Client: Which surface of the target does this binder cover?

Consultant: Mainly the last strand of the target's sheet and the tail that follows it. The binder lays its own first strand alongside, pairing backbone to backbone, with a target helix nearby. All the structures and binding outcomes here are computed predictions, with no assay behind them.

Client: The target is an OsmC family peroxiredoxin from Ignavibacteriales: MRNNVNTEAIYGFEKEIYNNLSVSEKEESISGSWNFDNEVGQFKAHVKSEFGNAIMLSDNKTSLGGNGVQPSPMQYILFGIASGFVGALVNKAALNNYHIQDIKVKAVASTNYDMFFSIEERNPVEKLTITANIYSDEDVHGLLKLKNDIMDCCPPLSLIKKDNIEVIINVRKSS

The starting design is a 74-residue minibinder: SAAQLARVRSILEKLAAAGDEDAQKALAYLEENGWKSAKIYVVTNNAGEQSIEVFDPEDLDHPLFVVFFSDDDN

Computed backbone of the complex, before any changes:
């Protein structure tokens, strides 16, 4: 284990893929429903993981008729992108024997509702910015290079046009 | 480490002497409260920009000071 990553499991999976390439193919799904009974959490999903379950609730913002209590749909997207990016980064660092003490991330989407309200033709999401602060005493150049390895292979990031993504990485070395 | 703190002090003193207001404020704070009263990081971003960030240990989300420097200030 390095950086809370089971590297032996990753190497084992790689070996399975080399023995049978179809093993690399995976499916991800969720099922949810709308709460018509005027409850907080307008959208609800029981999400099953490999060994657990989670209840996920979502509200639209009050400006869009929601309760504004549970995370918005866009915030869940940002969660998936941020956690996917950090997970890929931490995995790559662990596989290269880089120790990471901490990572803090912020993900920001620049959105608008111009298309929704027929105001003008405009992409509803024009920019995504990910800022990752890596706390480590390891080789700064090596840690910064890990970004390049991730941009093409991180599934949540692949859903967004590259021209619309900005990634800022700061390596913070304690003094 | 003591070596890294000495490096940070040298950079901040150089910049402050050259008129950098953020360096002057950071030094004033550290001299008044003690250098061990803060969390100090040397930060390098993916564009190669370097800075010294000074935090209150009670709030690691918002730096008290950010002081940019270059290799010439080392």
């Amino acid at each position: 284990m390095r950086n809370n990553v089971n590297t032996e499991a990753i190497y084992g999976f790689e070996k399975e893929i080399y023995n049978n390439l179809s093993v690399s193919e995976k499916e991800e799904s969720i099922s949810g429903s709308w709460n018509f009974d005027n409850e907080v959490g307008q959208f609800k999903a029981h999400v099953k993981s490999e060994f657990g379950n989670a209840i996920m609730l979502s509200d639209n913002k009050t400006s869009l008729g929601g309760n504004g209590v549970q995370p918005s749909p866009m915030q869940y997207i940002l969660f998936g992108i941020a956690s996917g990016f950090v997970g890929a980064l931490v995995n790559k660092a662990a596989l290269n024997n880089y120790h990471i003490q901490d990572i803090k991330v912020k993900a920001v989407a620049s959105t608008n509702y111009d298309m929704f309200f027929s105001i003008e033709e405009r992409n509803p999401v024009e920019k995504l910015t990910i800022t990752a602060n890596i706390y480590s005493d390891e080789d700064v150049h090596g840690l910064l290079k890990l970004k390049n390895d991730i941009m093409d292979c991180c599934p949540p990031l692949s859903l967004i046009k590259k021209d619309n993504i900005e990634v800022i990485i700061n390596v913070r070395k304690s003094s | 480490s003591a070596a890294q703190l000495a490096r940070v002090r040298s950079i901040l003193e150089k910049l402050a002497a050259a008129g950098d207001e953020d360096a002057q404020k950071a030094l004033a704070y550290l001299e008044e409260n003690g250098w061990k009263s803060a969390k100090i990081y040397v930060v390098t971003n993916n564009a190669g920009e370097q800075s010294i960030e000074v935090f209150d240990p009670e709030d690691l989300d918002h730096p008290l000071f950010v002081v940019f420097f270059s290799d010439d200030d080392n």

Each step builds on the running best and is compared with it. What happens to affinity when I40S and Y41H go into the binder?

Consultant: Predicted affinity falls. Both sit in the binder's first strand. I40 lies against the target's terminal S175 and shares a backbone hydrogen bond with it, while Y41 rests on target Y135, R172, K173 and S174. With the replacements, the complex has no reliable pose. Smaller, more polar side chains may cover this patch less well, though I can't separate their effects. The starting design stays.

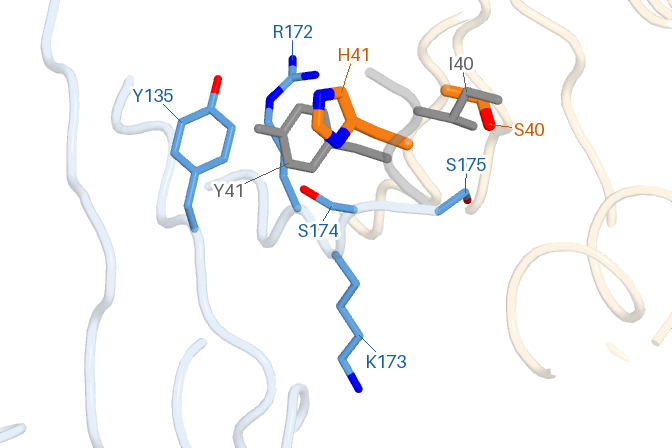
I40S and Y41H beside target Y135 and R172 to S175, with old side chains in gray, new ones in orange and target residues in blue. In every panel, a dashed line is a polar contact in that particular model; only those that persist from model to model count as bonds in the text.

Client: Quick sanity check on Q4D with Y41F: gain, loss, or wash?

Consultant: A predicted gain. Q4, in the binder's first helix, only leans on target S175. D4 keeps that contact and adds a salt bridge to target K173. F41, lacking tyrosine's hydroxyl, no longer packs against K173 but still covers Y135, R172 and S174. The new charge pairing is a plausible reason, although either replacement could contribute. This pair becomes the running best.

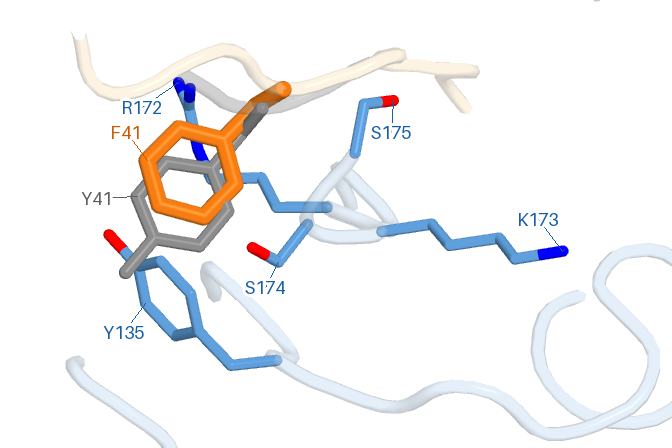
Y41F beside target Y135 and R172 to S175.

Client: Hypothetically, would F41L with E53P make the binder worse or better at binding?

Consultant: Far worse, by prediction. F41 loses its ring, and E53, in the binder's second strand, loses the carboxylate that pairs with target R172. Proline also lacks the backbone NH that strands use to pair, so the binder's own sheet may suffer. No dependable placement emerges, and neither replacement is kept.

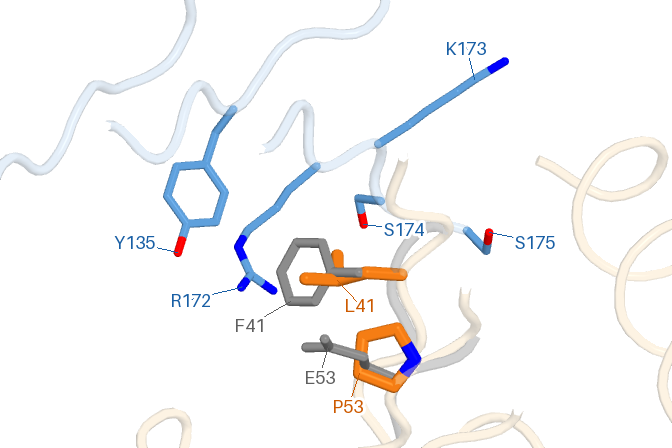
F41L and E53P, with the variant laid onto the earlier pose, near target Y135 and R172 to S175.

Client: Do N46D and E53K together reduce binding?

Consultant: Yes, predicted binding drops sharply. N46, in the loop after the binder's first strand, hydrogen-bonds to the backbone of target V167 and I169. Asparagine's amide can donate to backbone carbonyls, which charged aspartate cannot. K53 meanwhile puts a positive charge where E53 pairs with the positive target R172. Either could explain why the pose becomes uncertain, and both are dropped.

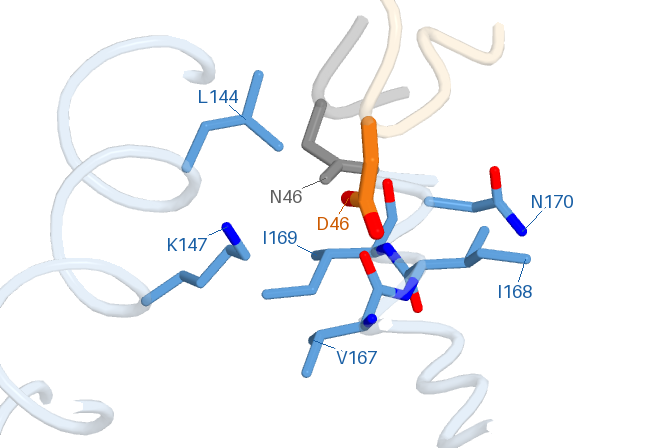
N46D, with the variant laid onto the earlier pose, near target L144, K147 and V167 to N170.

Client: What happens to affinity with V8I alone?

Consultant: It is predicted to fall. V8, in the binder's first helix, only grazes target S175, yet the isoleucine variant has no trustworthy pose. So faint a contact doesn't explain the loss. The extra carbon might disturb the binder's own packing, but that is a guess. V8 stays.

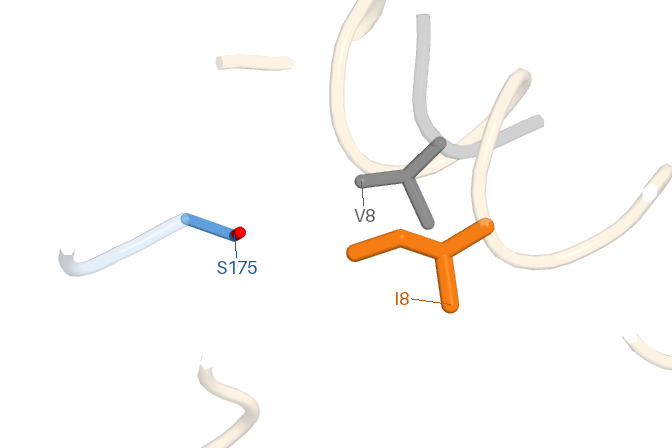
V8I near target S175.

Client: And L5Y, I40V and F41H together: gain, loss, or wash?

Consultant: A large predicted loss. Binder L5, in the first helix, and I40 both nestle against target S175, and one grows while the other shrinks. Histidine again puts a smaller, more polar ring on the patch around target Y135 and R172. The binder can't be placed with confidence. Both variants carrying H41 lose, but each has other replacements, so histidine is only a suspect. None is kept.

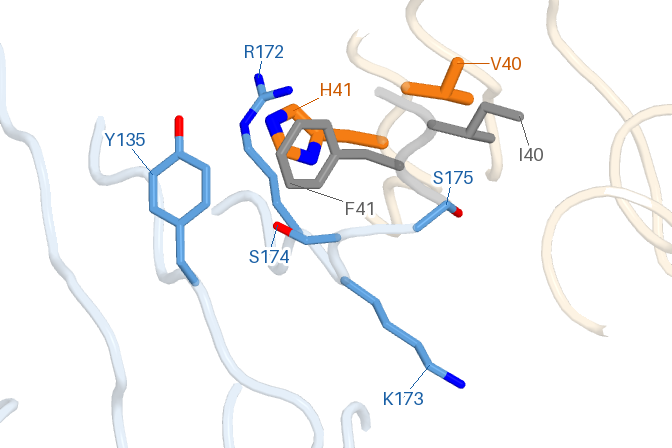
I40V and F41H beside target Y135 and R172 to S175.

Client: Would E53Y make binding worse or better?

Consultant: Much worse, the predictions say. This replacement comes alone, so the loss belongs to binder position 53. Tyrosine can stack against arginine in some settings, but here it removes the salt bridge to target R172 and leaves no convincing pose. I infer that the negative charge matters, though the ring's bulk may also hurt. E53 stays.

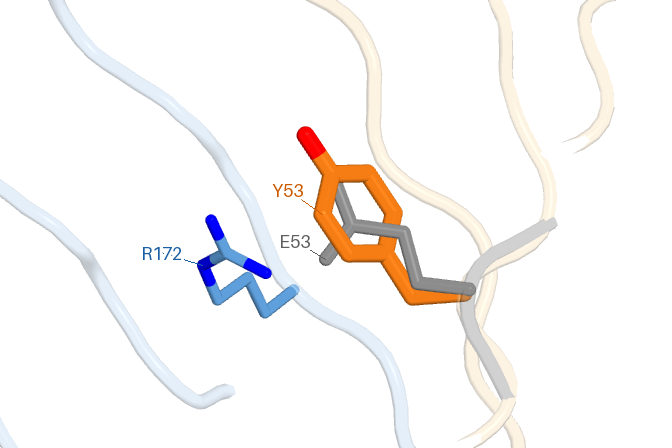
E53Y, with the variant laid onto the earlier pose, near target R172.

Client: Does K39R with I40E reduce binding?

Consultant: Yes, the predicted reduction is large. K39, in the binder's first strand, hydrogen-bonds to target S174, and arginine retains both its charge and its ability to donate. I40E is the bigger chemical change, putting a charge in place of the hydrophobic side chain against target S175. That makes it the likelier cause, but the pose is too uncertain to show it. The running best is unchanged.

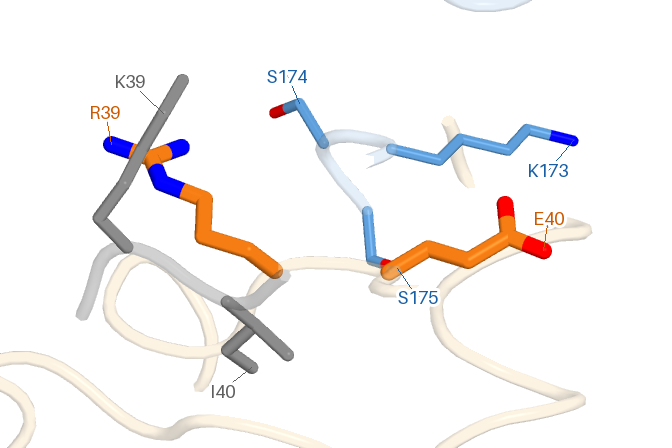
K39R and I40E, with the variant laid onto the earlier pose, near target K173, S174 and S175.

Client: What happens to affinity when F41A and N46D are introduced?

Consultant: Predicted affinity falls steeply, with no settled pose. Alanine leaves just a methyl where the binder's ring covers target Y135, R172 and S174. Aspartate again removes the amide facing the target backbone at V167 and I169. The pair probably weakens both ends of the strand pairing, in shares I can't tell apart. Both are discarded.

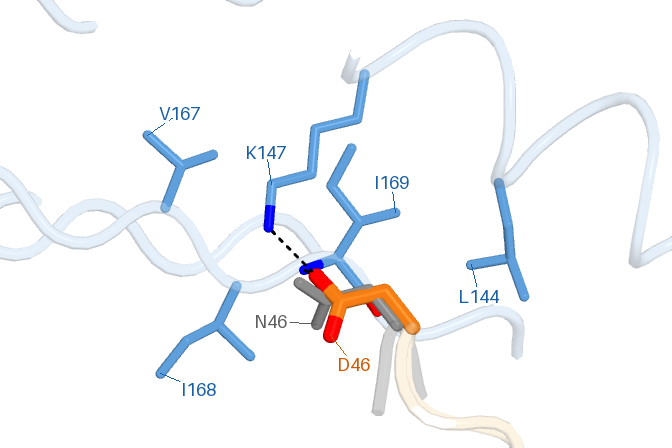
N46D near target L144, K147 and V167 to I169.

Client: A quick check on E53S: gain, loss, or wash?

Consultant: A predicted loss, though milder than with tyrosine. Serine is short and neutral, so it can't form the salt bridge to target R172, and the placement is again unreliable. Since a small neutral residue loses as well as a large one, the missing charge looks like the common cause. The running best stands.

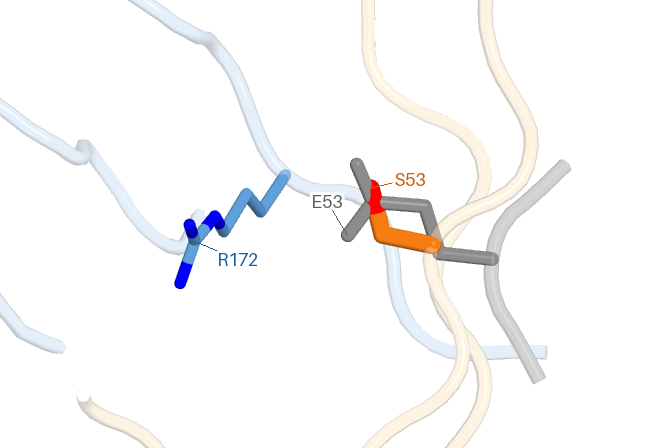
E53S near target R172.

Client: Would E53D with F55H be worse or better?

Consultant: Better, as modelled. Aspartate is shorter than glutamate but still makes the salt bridge to target R172. Further along the binder's second strand, F55 has no steady target contact, whereas H55 hydrogen-bonds to that same arginine. The design gains even though the bridge from binder D4 to target K173 disappears. Giving R172 another polar partner may be the reason, but neither replacement is tested alone. Both carry forward.

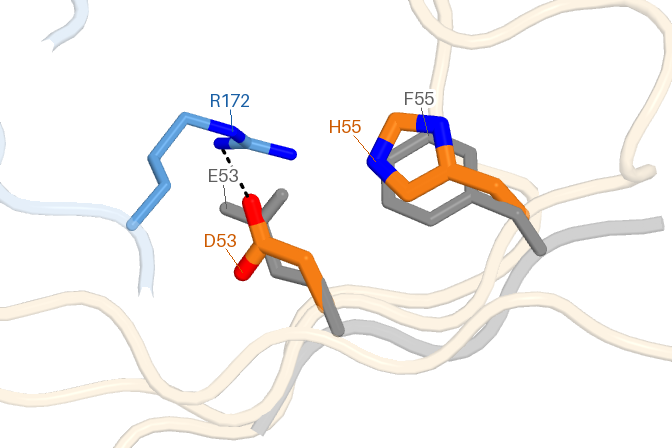
E53D and F55H beside target R172.

Client: Do K39R, V42Y and V43A together reduce binding?

Consultant: No, they increase predicted binding. All lie in the binder's first strand. V42 offers only a backbone hydrogen bond to target K173. Y42 keeps it and reaches V140 and L144 on the target helix, hydrophobic residues that suit a large ring. A43 still touches target R172 but gives up N170, and R39 preserves the hydrogen bond to S174.

Elsewhere, binder D4 regains its bridge to K173, R7 hydrogen-bonds to target H141, and F41 reaches target N133. Binder T44 loses contact with V140, and N46 with K147. The tyrosine is an appealing explanation, but the credit belongs to the set, which becomes the running best. R39's presence here also points further toward I40E in the earlier loss.

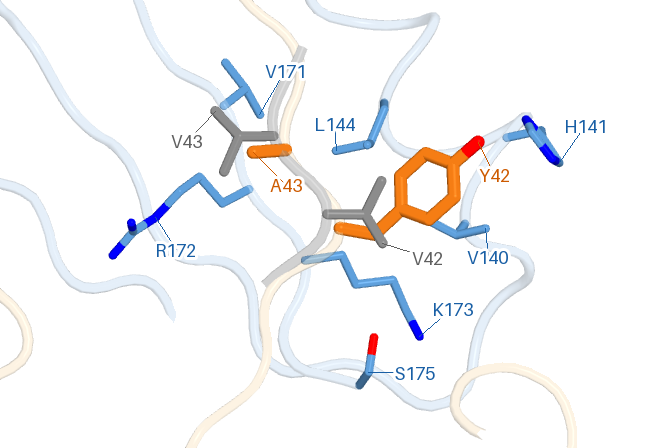
V42Y and V43A, with the old binder laid onto the new pose, near target V140, H141, L144 and V171 to K173.

Client: What happens to affinity with D20N?

Consultant: Predicted affinity holds about steady. This position lies in a binder loop and makes no lasting target contact as either residue, which probably explains why removing its charge matters so little. The running best keeps D20.

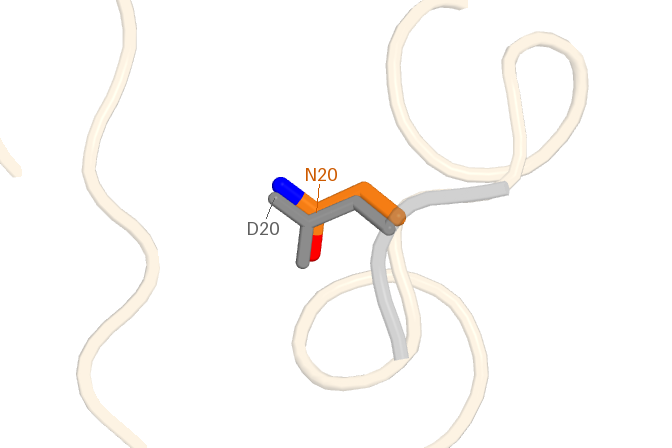
D20N, with no target residue close enough to be drawn.

Client: Y42L with N46Q: gain, loss, or wash?

Consultant: A heavy predicted loss. Leucine is hydrophobic but lacks the reach of the Y42 ring on target V140 and L144. Glutamine retains N46's amide but carries it one carbon further out, which could misalign it with the target backbone at V167 and I169. There is no firm pose to show which matters more. Neither is adopted.

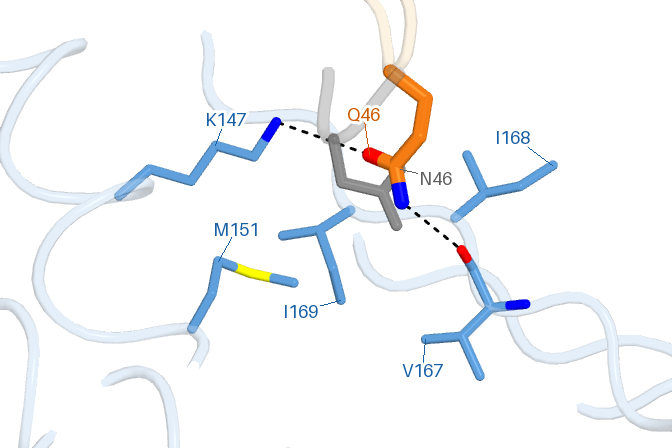
N46Q near target K147, M151 and V167 to I169.

Client: Would R7L make the binder worse or better?

Consultant: Better, in the prediction. R7, in the binder's first helix, lies against target V140 and H141 and hydrogen-bonds to H141. L7 loses that bond and only brushes the two residues, so the contacts don't explain the gain. Leucine may suit this partly hydrophobic spot or the binder's own packing, but that is speculation. It is carried forward.

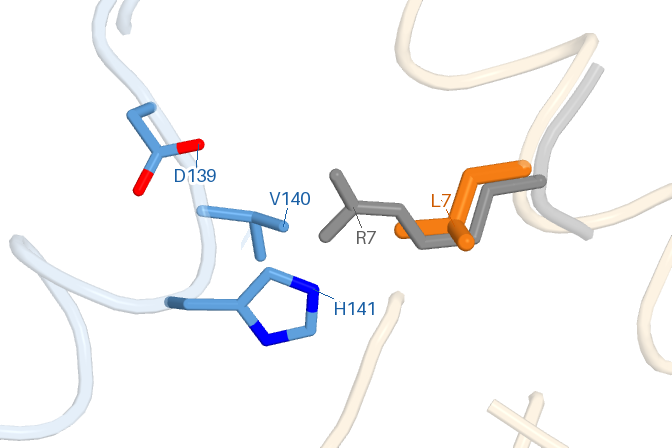
R7L near target D139, V140 and H141.

Client: Which design comes out best overall?

Consultant: That one, carrying Q4D, R7L, K39R, Y41F, V42Y, V43A, E53D and F55H. It is predicted to bind far better than the start, and its interface is modelled with confidence. Its sequence is: SAADLALVRSILEKLAAAGDEDAQKALAYLEENGWKSARIFYATNNAGEQSIDVHDPEDLDHPLFVVFFSDDDN

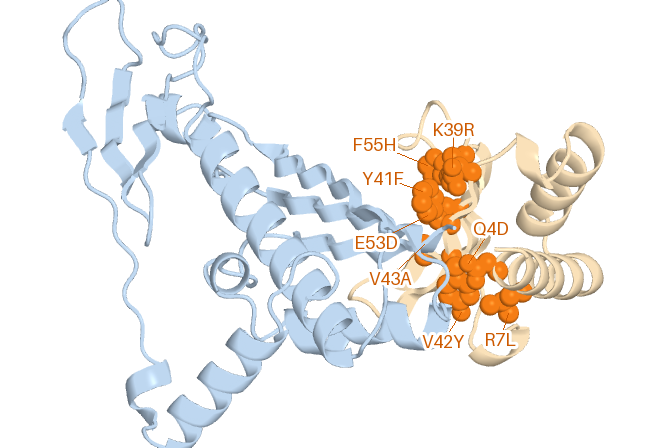
The whole final complex, with the target in pale blue, the binder in pale orange and side chains that differ from the start as orange spheres.

Client: So what does this target want from a binder?

Consultant: The predictions favor a strand paired with the target's own, through backbone hydrogen bonds from binder positions 42, 44 and 46 to target K173, V171 and I169. Along it they favor phenylalanine at 41 over target Y135 and R172, tyrosine at 42 against V140, H141 and L144, and asparagine at 46 to meet the target backbone. Alanine suffices at 43. Much of this rests on combined replacements.

They also favor acids opposite the target's positive charges. The clearest case is binder position 53 facing R172, with H55 alongside. Binder D4 likewise pairs with K173, and D61 with K106. At position 7, leucine is preferred to arginine.

Above all, the predictions argue against removing the acid at 53, and also against isoleucine at 8. With less certainty, they disfavor replacing I40, shrinking the rings at 41 and 42, and changing the length or charge of N46.